Interface mutations in a minibinder against a RelE/ParE family toxin

The starting design was an 86-residue helical minibinder modelled against a type II toxin-antitoxin system RelE/ParE family toxin from Roseospira navarrensis. All structures and effects on binding described here were computed, not measured.

Target sequence: MRGRGRSRRSPVAESALRWASPALKALKAMPNPVRETVSFALVQARMGLTHLKAKPMKGLGPGVFEVALTHKGDAYRLIYTTRVEGVVFVAHCFVKKSTSGIKTPKHIIDAAEQRLKNF

Starting design: MSELVEHILNAAEHLPESSKKEFDDEMAELVLKIAEAMKGAKSAEEARERMKKVLRETSGNTEVDKRAERFIELFFEIAEILEKEQ

Folding the sequences together gives this model.
């Protein structure tokens, strides 16, 4: 019997959850249904899973995801990364008003990039 | 407190449709069963007691039970963070 008893007996490791302070503040201000979906996505990310609404953000490199959902006509977005092993870092959380168009605004992407670098 | 329980219930109801197939159907069913038992709990402590009762009635030490419990606890942790004042 070939076993690595040590690795199999290790506790299931979940990633630590870290926040850019403005992202946490923004999420606290969002409607409950948005917070619930985001929480579910973050729990999945911490357990090494990926929520169906979490899509890779190709322009920001591997391990960066955007959760997108709509509530009462407004588009909500959360940007997080798993780039650092053992850490889920929430870089940005924001609302796109229905008049903003479809794409994530460039200044939001730039803010997320800056927070990813300074994390 | 009832907001914490509602948070978990709502998340559990969407678990099958929000996860890829690799998310264990058995775990998802157990998470939902735990969430149903938590209905009406007045505190996080009471909710956890109800979760422990459900887990004792299954097998208590299976990998599925542990993953379901951990999933629920992580929801509690995040919900508490979001409910805290600055």
């Amino acid at each position: 019997m070939r076993g690595r008893g040590r690795s199999r007996r290790s506790p299931v490791a979940e990633s630590a959850l870290r926040w850019a302070s403005p992202a946490l503040k923004a999420l606290k201000a969002m409607p409950n249904p948005v917070r619930e979906t985001v929480s579910f996505a973050l729990v999945q990310a911490r357990m090494g899973l990926t929520h169906l609404k979490a899509k890779p953000m190709k322009g920001l490199g591997p391990g960066v995801f955007e959760v997108a959902l709509t509530h009462k006509g407004d588009a909500y977005r959360l940007i997080y990364t798993t780039r650092v092993e053992g850490v889920v870092f929430v870089a940005h959380c924001f609302v796109k008003k229905s008049t903003s168009g479809i794409k994530t605004p460039k200044h939001i992407i730039d803010a997320a990039e800056q927070r990813l670098k300074n994390f | 407190m009832s907001e914490l329980v509602e948070h978990i219930l709502n998340a559990a109801e969407h678990l099958p449709e929000s996860s890829k197939k690799e998310f264990d159907d058995e775990m998802a069913e157990l998470v939902l069963k735990i969430a149903e038992a938590m209905k009406g709990a007045k505190s996080a402590e009471e909710a956890r007691e109800r979760m422990k009762k459900v887990l004792r009635e299954t097998s208590g030490n299976t990998e599925v039970d542990k993953r379901a419990e951990r999933f629920i606890e992580l929801f509690f942790e995040i919900a508490e963070i979001l409910e805290k004042e600055q």

The binder rested on the target mainly through helices 1 and 4. From helix 4, F71, L74 and F75 covered a hydrophobic patch formed by target F40, V43 and M47, while binder R70, E77 and E83 made salt bridges with target E14, R46 and R35, respectively. From helix 1, H7 and N10 met target E36, and L15 and S18 lay against target F40. Each mutant was built on and compared with the working design, the best design up to that point.

1. The first mutant combined F71→M, F75→Y and L82→R in helix 4. F71 had touched target F40, V43 and M47; F75, target S39, F40 and V43; and L82, target L27 and R35. With these mutations in place, the binder was predicted to fall far short of the starting design, which was kept. No reliable model of the complex emerged. An arginine beside target R35 may have been repelled, or the altered side chains may have fitted the hydrophobic patch poorly, but the three effects could not be separated.

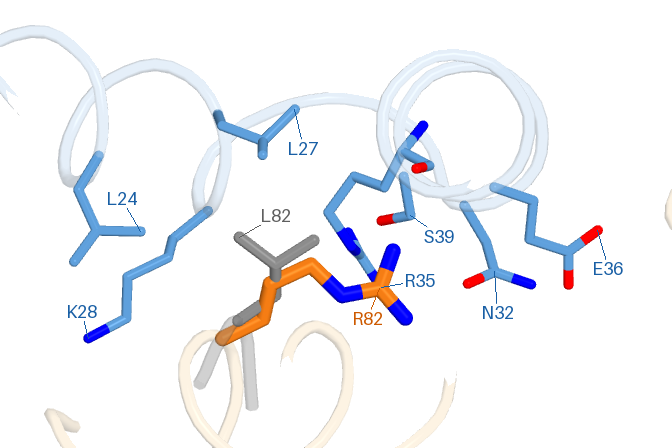
Binder L82→R near target L24, L27, K28 and R35, with the old side chain in gray, the new one in orange and target residues in blue. Dashes in these pictures mark polar contacts in a single prediction; the discussion ignores those that don't recur across predictions.

2. E77→M replaced the helix 4 glutamate that formed a salt bridge with target R46. For this mutant, the predicted strength of binding shrank sharply, and the mutation was dropped. The binder could no longer be placed on the target with confidence. Methionine has a similar reach to glutamate but no charge, which suggested that pairing with the arginine helped to hold the helix in position.

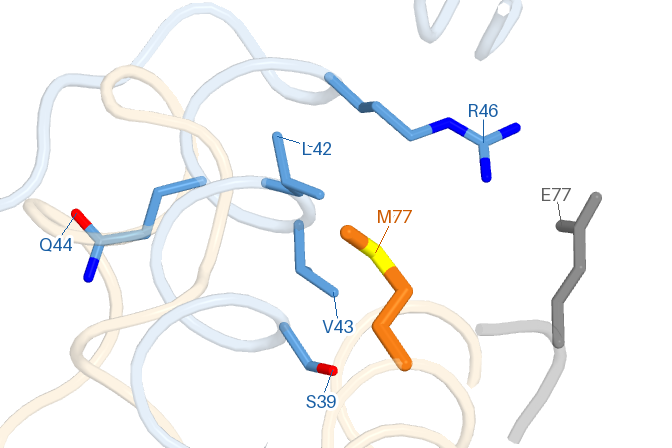
Binder E77→M, laid onto the earlier design's pose, near target L42, V43 and R46.

3. H7→F and A12→I in helix 1 were combined with I78→Q in helix 4. H7 had lain against target E36, A12 had made no lasting contact, and I78 had touched target L17, S39 and L42. The computed effect on binding was strongly favorable, and this mutant became the working design. F7 spread across target R35, E36 and S39, Q78 formed a hydrogen bond to target S39, and I12 still had no regular partner on the target. Binder A11 and R70 gained contacts with target E36 and M47, respectively, while binder F75 left target S39. Broader packing by the phenyl ring and an amide partner for the serine hydroxyl were both plausible contributions, as was an indirect effect of I12, but none was tested alone.

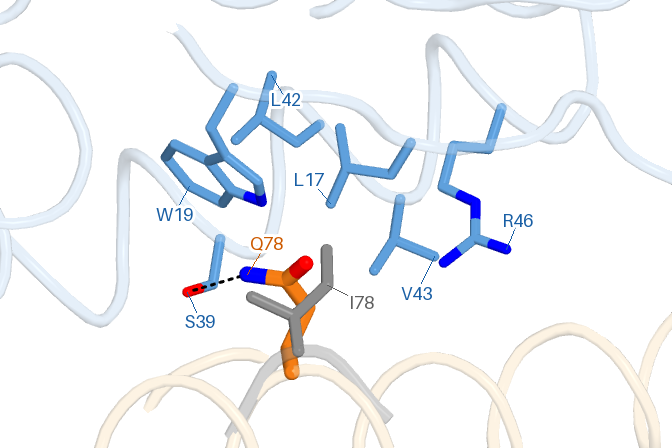
Binder I78→Q among target L17, W19, S39 and L42.

4. H14→Q changed a helix 1 histidine that only grazed target F40. When this mutation was put into the binder, predicted affinity rose, and Q14 joined the working design. The glutamine formed a hydrogen bond to target T37 and rested against both T37 and F40. Elsewhere, binder Q86 reached target K28, and binder R70 lost its contact with target M47. The flexible side chain probably brought its amide to a hydroxyl that the more rigid imidazole had been poorly placed to meet.

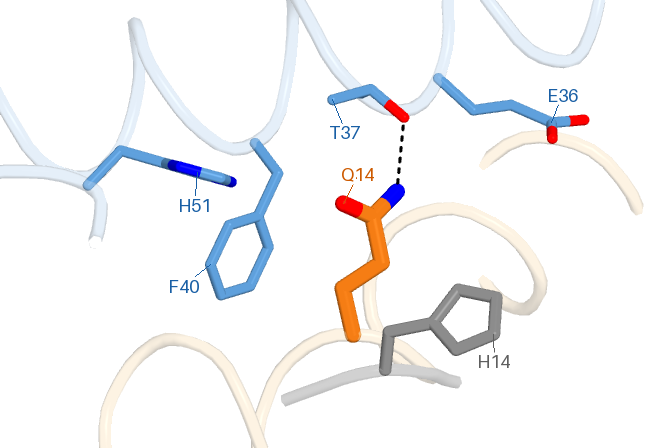
Binder H14→Q beside target E36, T37, F40 and H51.

5. The next mutant carried S18→E in helix 1 with R67→E and F71→Y in helix 4. In the working design, S18 brushed target F40, Q44, H51 and L52, R67 made light contact with target M47, and F71 sat on the hydrophobic patch. The predicted consequence was much worse binding, and all three mutations were discarded. No dependable pose was found. Burying a tyrosine hydroxyl in the patch could have been costly, although either new negative charge might also have been responsible.

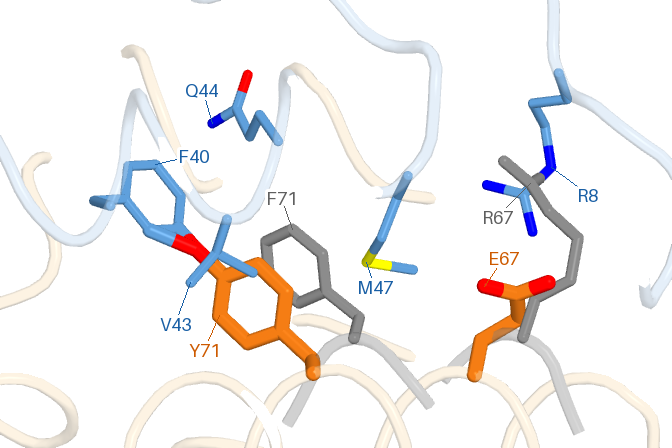
Binder F71→Y and R67→E with target R8, F40, V43, Q44 and M47.

6. A11→H enlarged a helix 1 residue whose methyl group lay against target E36. With this mutation, modelled affinity fell steeply, so alanine was retained. The histidine touched target E36 and F40, binder L15 reached target Q44, and binder S18 gained hydrogen bonds to target Q44 and, backbone to backbone, L52. However, binder N10 lost both its hydrogen bond and its packing with target E36, and binder F7 parted from target R35. The larger ring apparently shifted helix 1 on the target, and the new contacts did not make up for those lost.

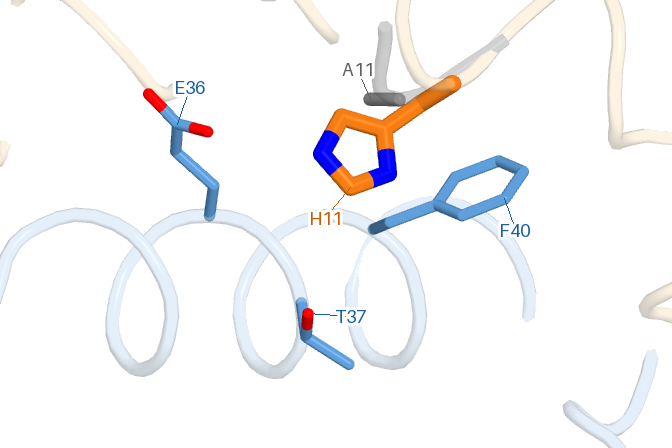
Binder A11→H, with the old binder laid onto the new pose, near target E36, T37 and F40.

7. S19→A removed the hydroxyl from a helix 1 residue that by now had only marginal contact with target Q44. With alanine in place, the binder was predicted to match the working design, which stayed unchanged. A19 had no persistent target contact. Binder Q14 gained a hydrogen bond to target H51, and binder Q86 left target K28. The serine therefore seemed to contribute little, even though it had been hydrogen bonded to target Q44 in the starting design.

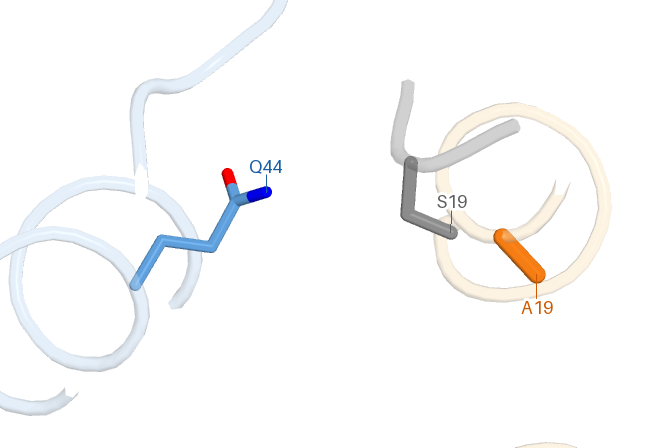
Binder S19→A beside target Q44.

8. K21→H altered a binder loop residue that had no regular contact with the target. For this mutant, the computed strength of binding persisted at about the same level, and the mutation was not carried forward. The histidine likewise found no partner, although binder I81 gained a contact with target W19 and binder Q86 lost its contact with target K28. The position probably lay too far from the target for its charge or shape to matter much.

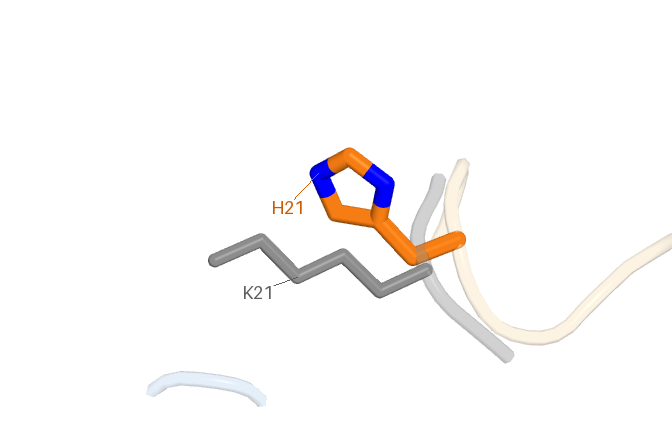
Binder K21→H, with no target residue close enough to be drawn.

9. K66→D reversed a charge in helix 4, at a position with no sustained target contact. The predicted effect on binding was essentially neutral, and lysine was kept. The aspartate did not engage the target either, while the contacts of binder F71 with target M47 and of binder Q86 with target K28 lapsed. Tolerance of both charges suggested that this side chain took no part in an important ion pair.

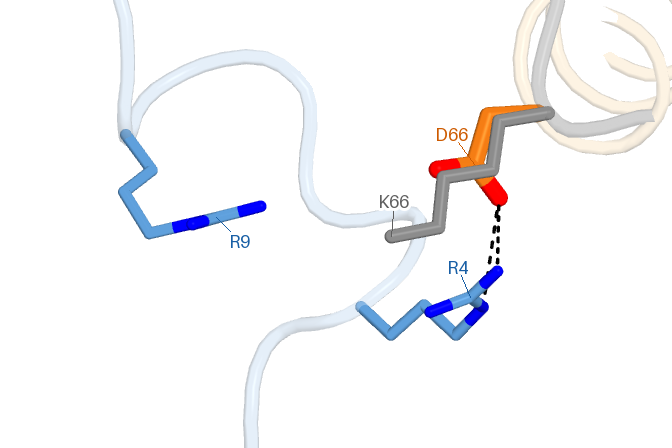
Binder K66→D with target R4 and R9.

10. L74→E replaced the helix 4 leucine that nestled among target E14, V43, R46 and M47. When glutamate was put at this position, predicted affinity fell drastically, and the mutant was rejected. The model gave no trustworthy placement of the binder. Although target R46 offered a possible charge partner, the carboxylate would have had to shed water beside target V43 and M47 and approach the like charge of target E14. Those costs probably outweighed any attraction.

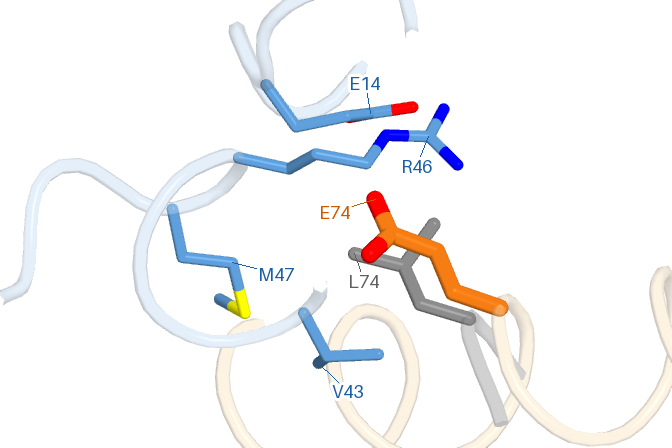
Binder L74→E, laid onto the earlier design's pose, among target E14, V43, R46 and M47.

11. E22→S shortened a binder loop residue that formed a hydrogen bond to the backbone of target T50. The modelled consequence was that binding held roughly steady, and the working design kept its glutamate. Serine also formed a hydrogen bond to the backbone of target T50, while binder F23 gained a contact with target Q44 and binder Q86 released target K28. A small neutral polar group thus appeared to serve here as well as a longer charged one.

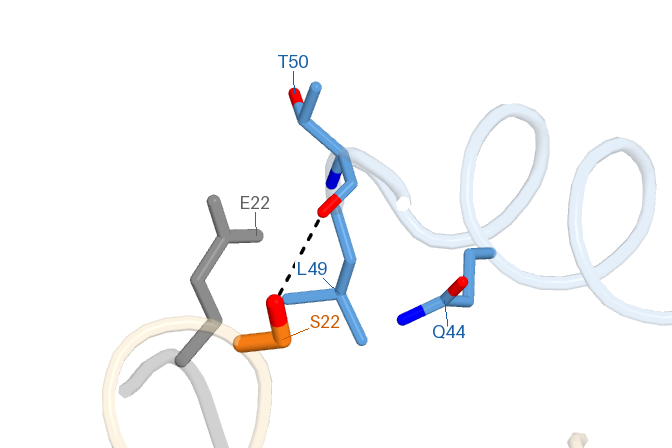
Binder E22→S near target Q44, L49 and T50.

12. L74→F put an aromatic ring in place of the helix 4 leucine that contacted target E14, V43, R46 and M47. With this mutation, predicted affinity stayed about where it was, and leucine remained. Phenylalanine touched the same target residues, and only the contact of binder Q86 with target K28 was lost. Taken with mutant 10, this suggested that the site needed a nonpolar side chain but allowed some latitude in size and shape.

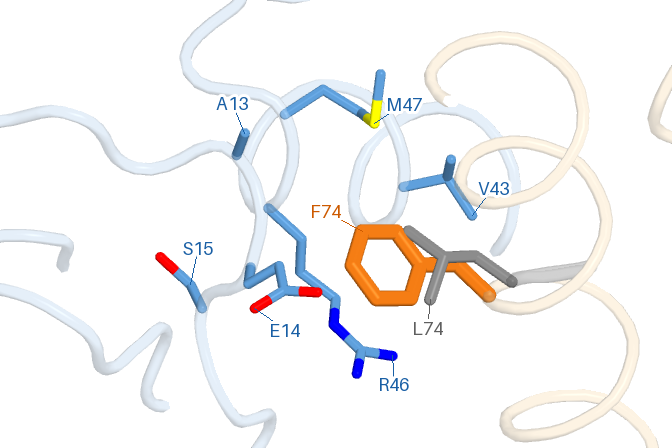
Binder L74→F among target E14, V43, R46 and M47.

13. S18→L in helix 1 was combined with E77→W and L82→K in helix 4. S18 had skimmed target F40, Q44, H51 and L52, and E77 had paired with target R46. L82 had lain against target L27 and R35, with a hydrogen bond from its backbone to that arginine. With these mutations in place, the binder was predicted to underperform the working design by a wide margin, and none was adopted. Its position on the target was uncertain. Loss of the salt bridge may have been enough, as mutant 2 suggested, but a lysine near target R35 or added bulk at binder position 18 could have contributed.

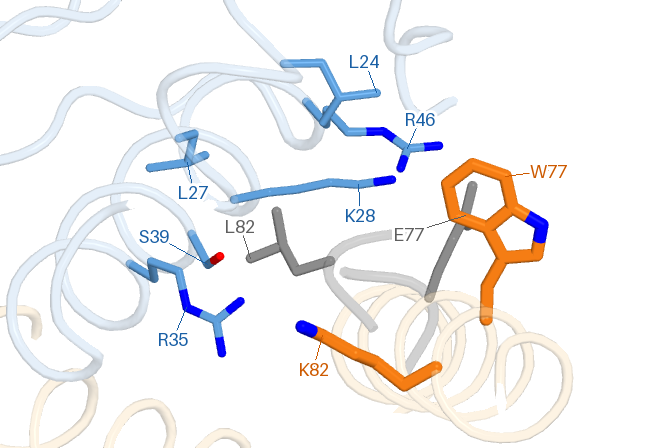
Binder L82→K and E77→W, laid onto the earlier design's pose, near target L27, K28, R35 and R46.

14. E63→D removed one methylene group from a helix 4 glutamate that lay against target R9 and formed a salt bridge with it. For this mutant, the expected strength of binding was little changed, and glutamate was retained. The shorter aspartate made no lasting contact with the target. The bridge was evidently dispensable, perhaps because target R9 lay in a loop, where mobility and exposure to water can weaken an ion pair.

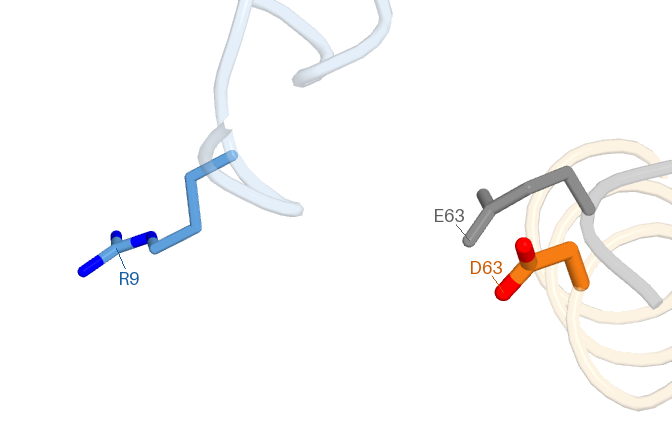
Binder E63→D beside target R9.

15. Q14→M in helix 1 accompanied L74→Q and E77→W in helix 4. Q14 had formed a hydrogen bond to target T37 and touched target F40, L74 had sat among target E14, V43, R46 and M47, and E77 had bridged to target R46. The computed effect on binding was severely detrimental, and the working design stood. No well-defined complex was obtained. The mutations removed a hydrogen-bonding amide, made a nonpolar contact polar and eliminated a salt bridge, and any of these could have contributed.

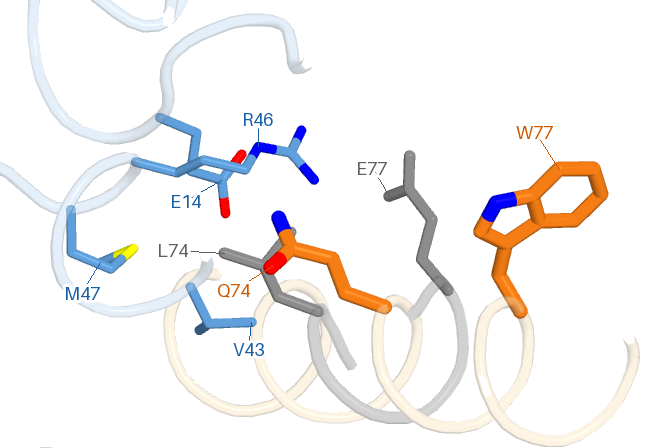
Binder L74→Q and E77→W with target E14, V43, R46 and M47.

16. L15→F in helix 1 was combined with E63→A and L74→E in helix 4. L15 had rested on target F40, E63 had paired with target R9, and L74 had occupied its site among target E14, V43, R46 and M47. When these mutations were put into the binder, predicted affinity fell greatly, and they were set aside. The binding pose could not be assigned reliably. L74→E alone had caused a large predicted loss in mutant 10 and was the likeliest cause, so little could be inferred about the other two mutations.

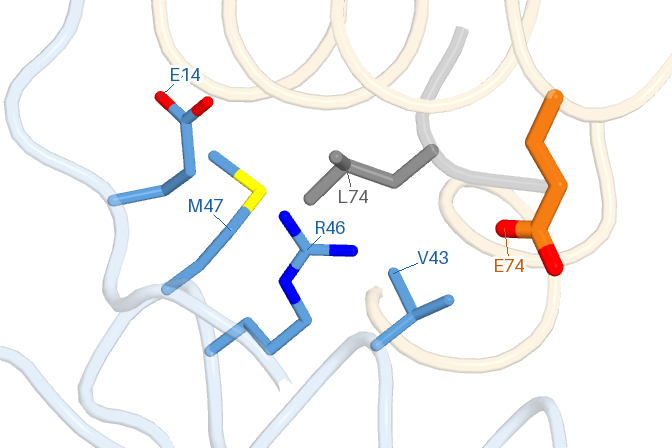
Binder L74→E, with the mutant laid onto the earlier design's pose, beside target E14, V43, R46 and M47.

The best design overall was mutant 4, which carried H7→F, A12→I, H14→Q and I78→Q. Its interface was modelled with confidence, and it was predicted to bind far better than the starting design.

Final design: MSELVEFILNAIEQLPESSKKEFDDEMAELVLKIAEAMKGAKSAEEARERMKKVLRETSGNTEVDKRAERFIELFFEQAEILEKEQ

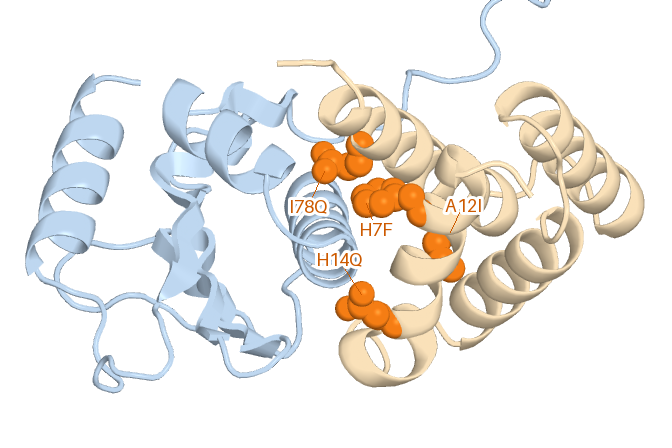
The whole final complex, with the target in pale blue, the binder in pale orange and the side chains that differ from the start as orange spheres.

The predictions favored a binder that covered target F40, V43 and M47 with nonpolar side chains and placed polar partners around that patch. Binder L15, F71, L74 and F75 supplied the cover. Of these, only position 74 was varied alone, and it accepted leucine or phenylalanine. Beside the patch, the predictions favored glutamate at binder position 77 for target R46, glutamine at position 14 for target T37, and a small residue at position 11, which appeared to let binder N10 reach target E36. Binder F7, I12 and Q78 were favored as a set, with the ring and the amide both meeting target S39.

The predictions argued against a negative charge at binder position 74, bulk at position 11 and loss of the acid at position 77. Positive charge at position 82 and changes to F71 or S18 also accompanied large losses, though only in combination with other mutations. Binder positions 19, 21, 22, 63 and 66 tolerated the single mutations tried, and the contact of binder Q86 with target K28 could be lost at little predicted cost.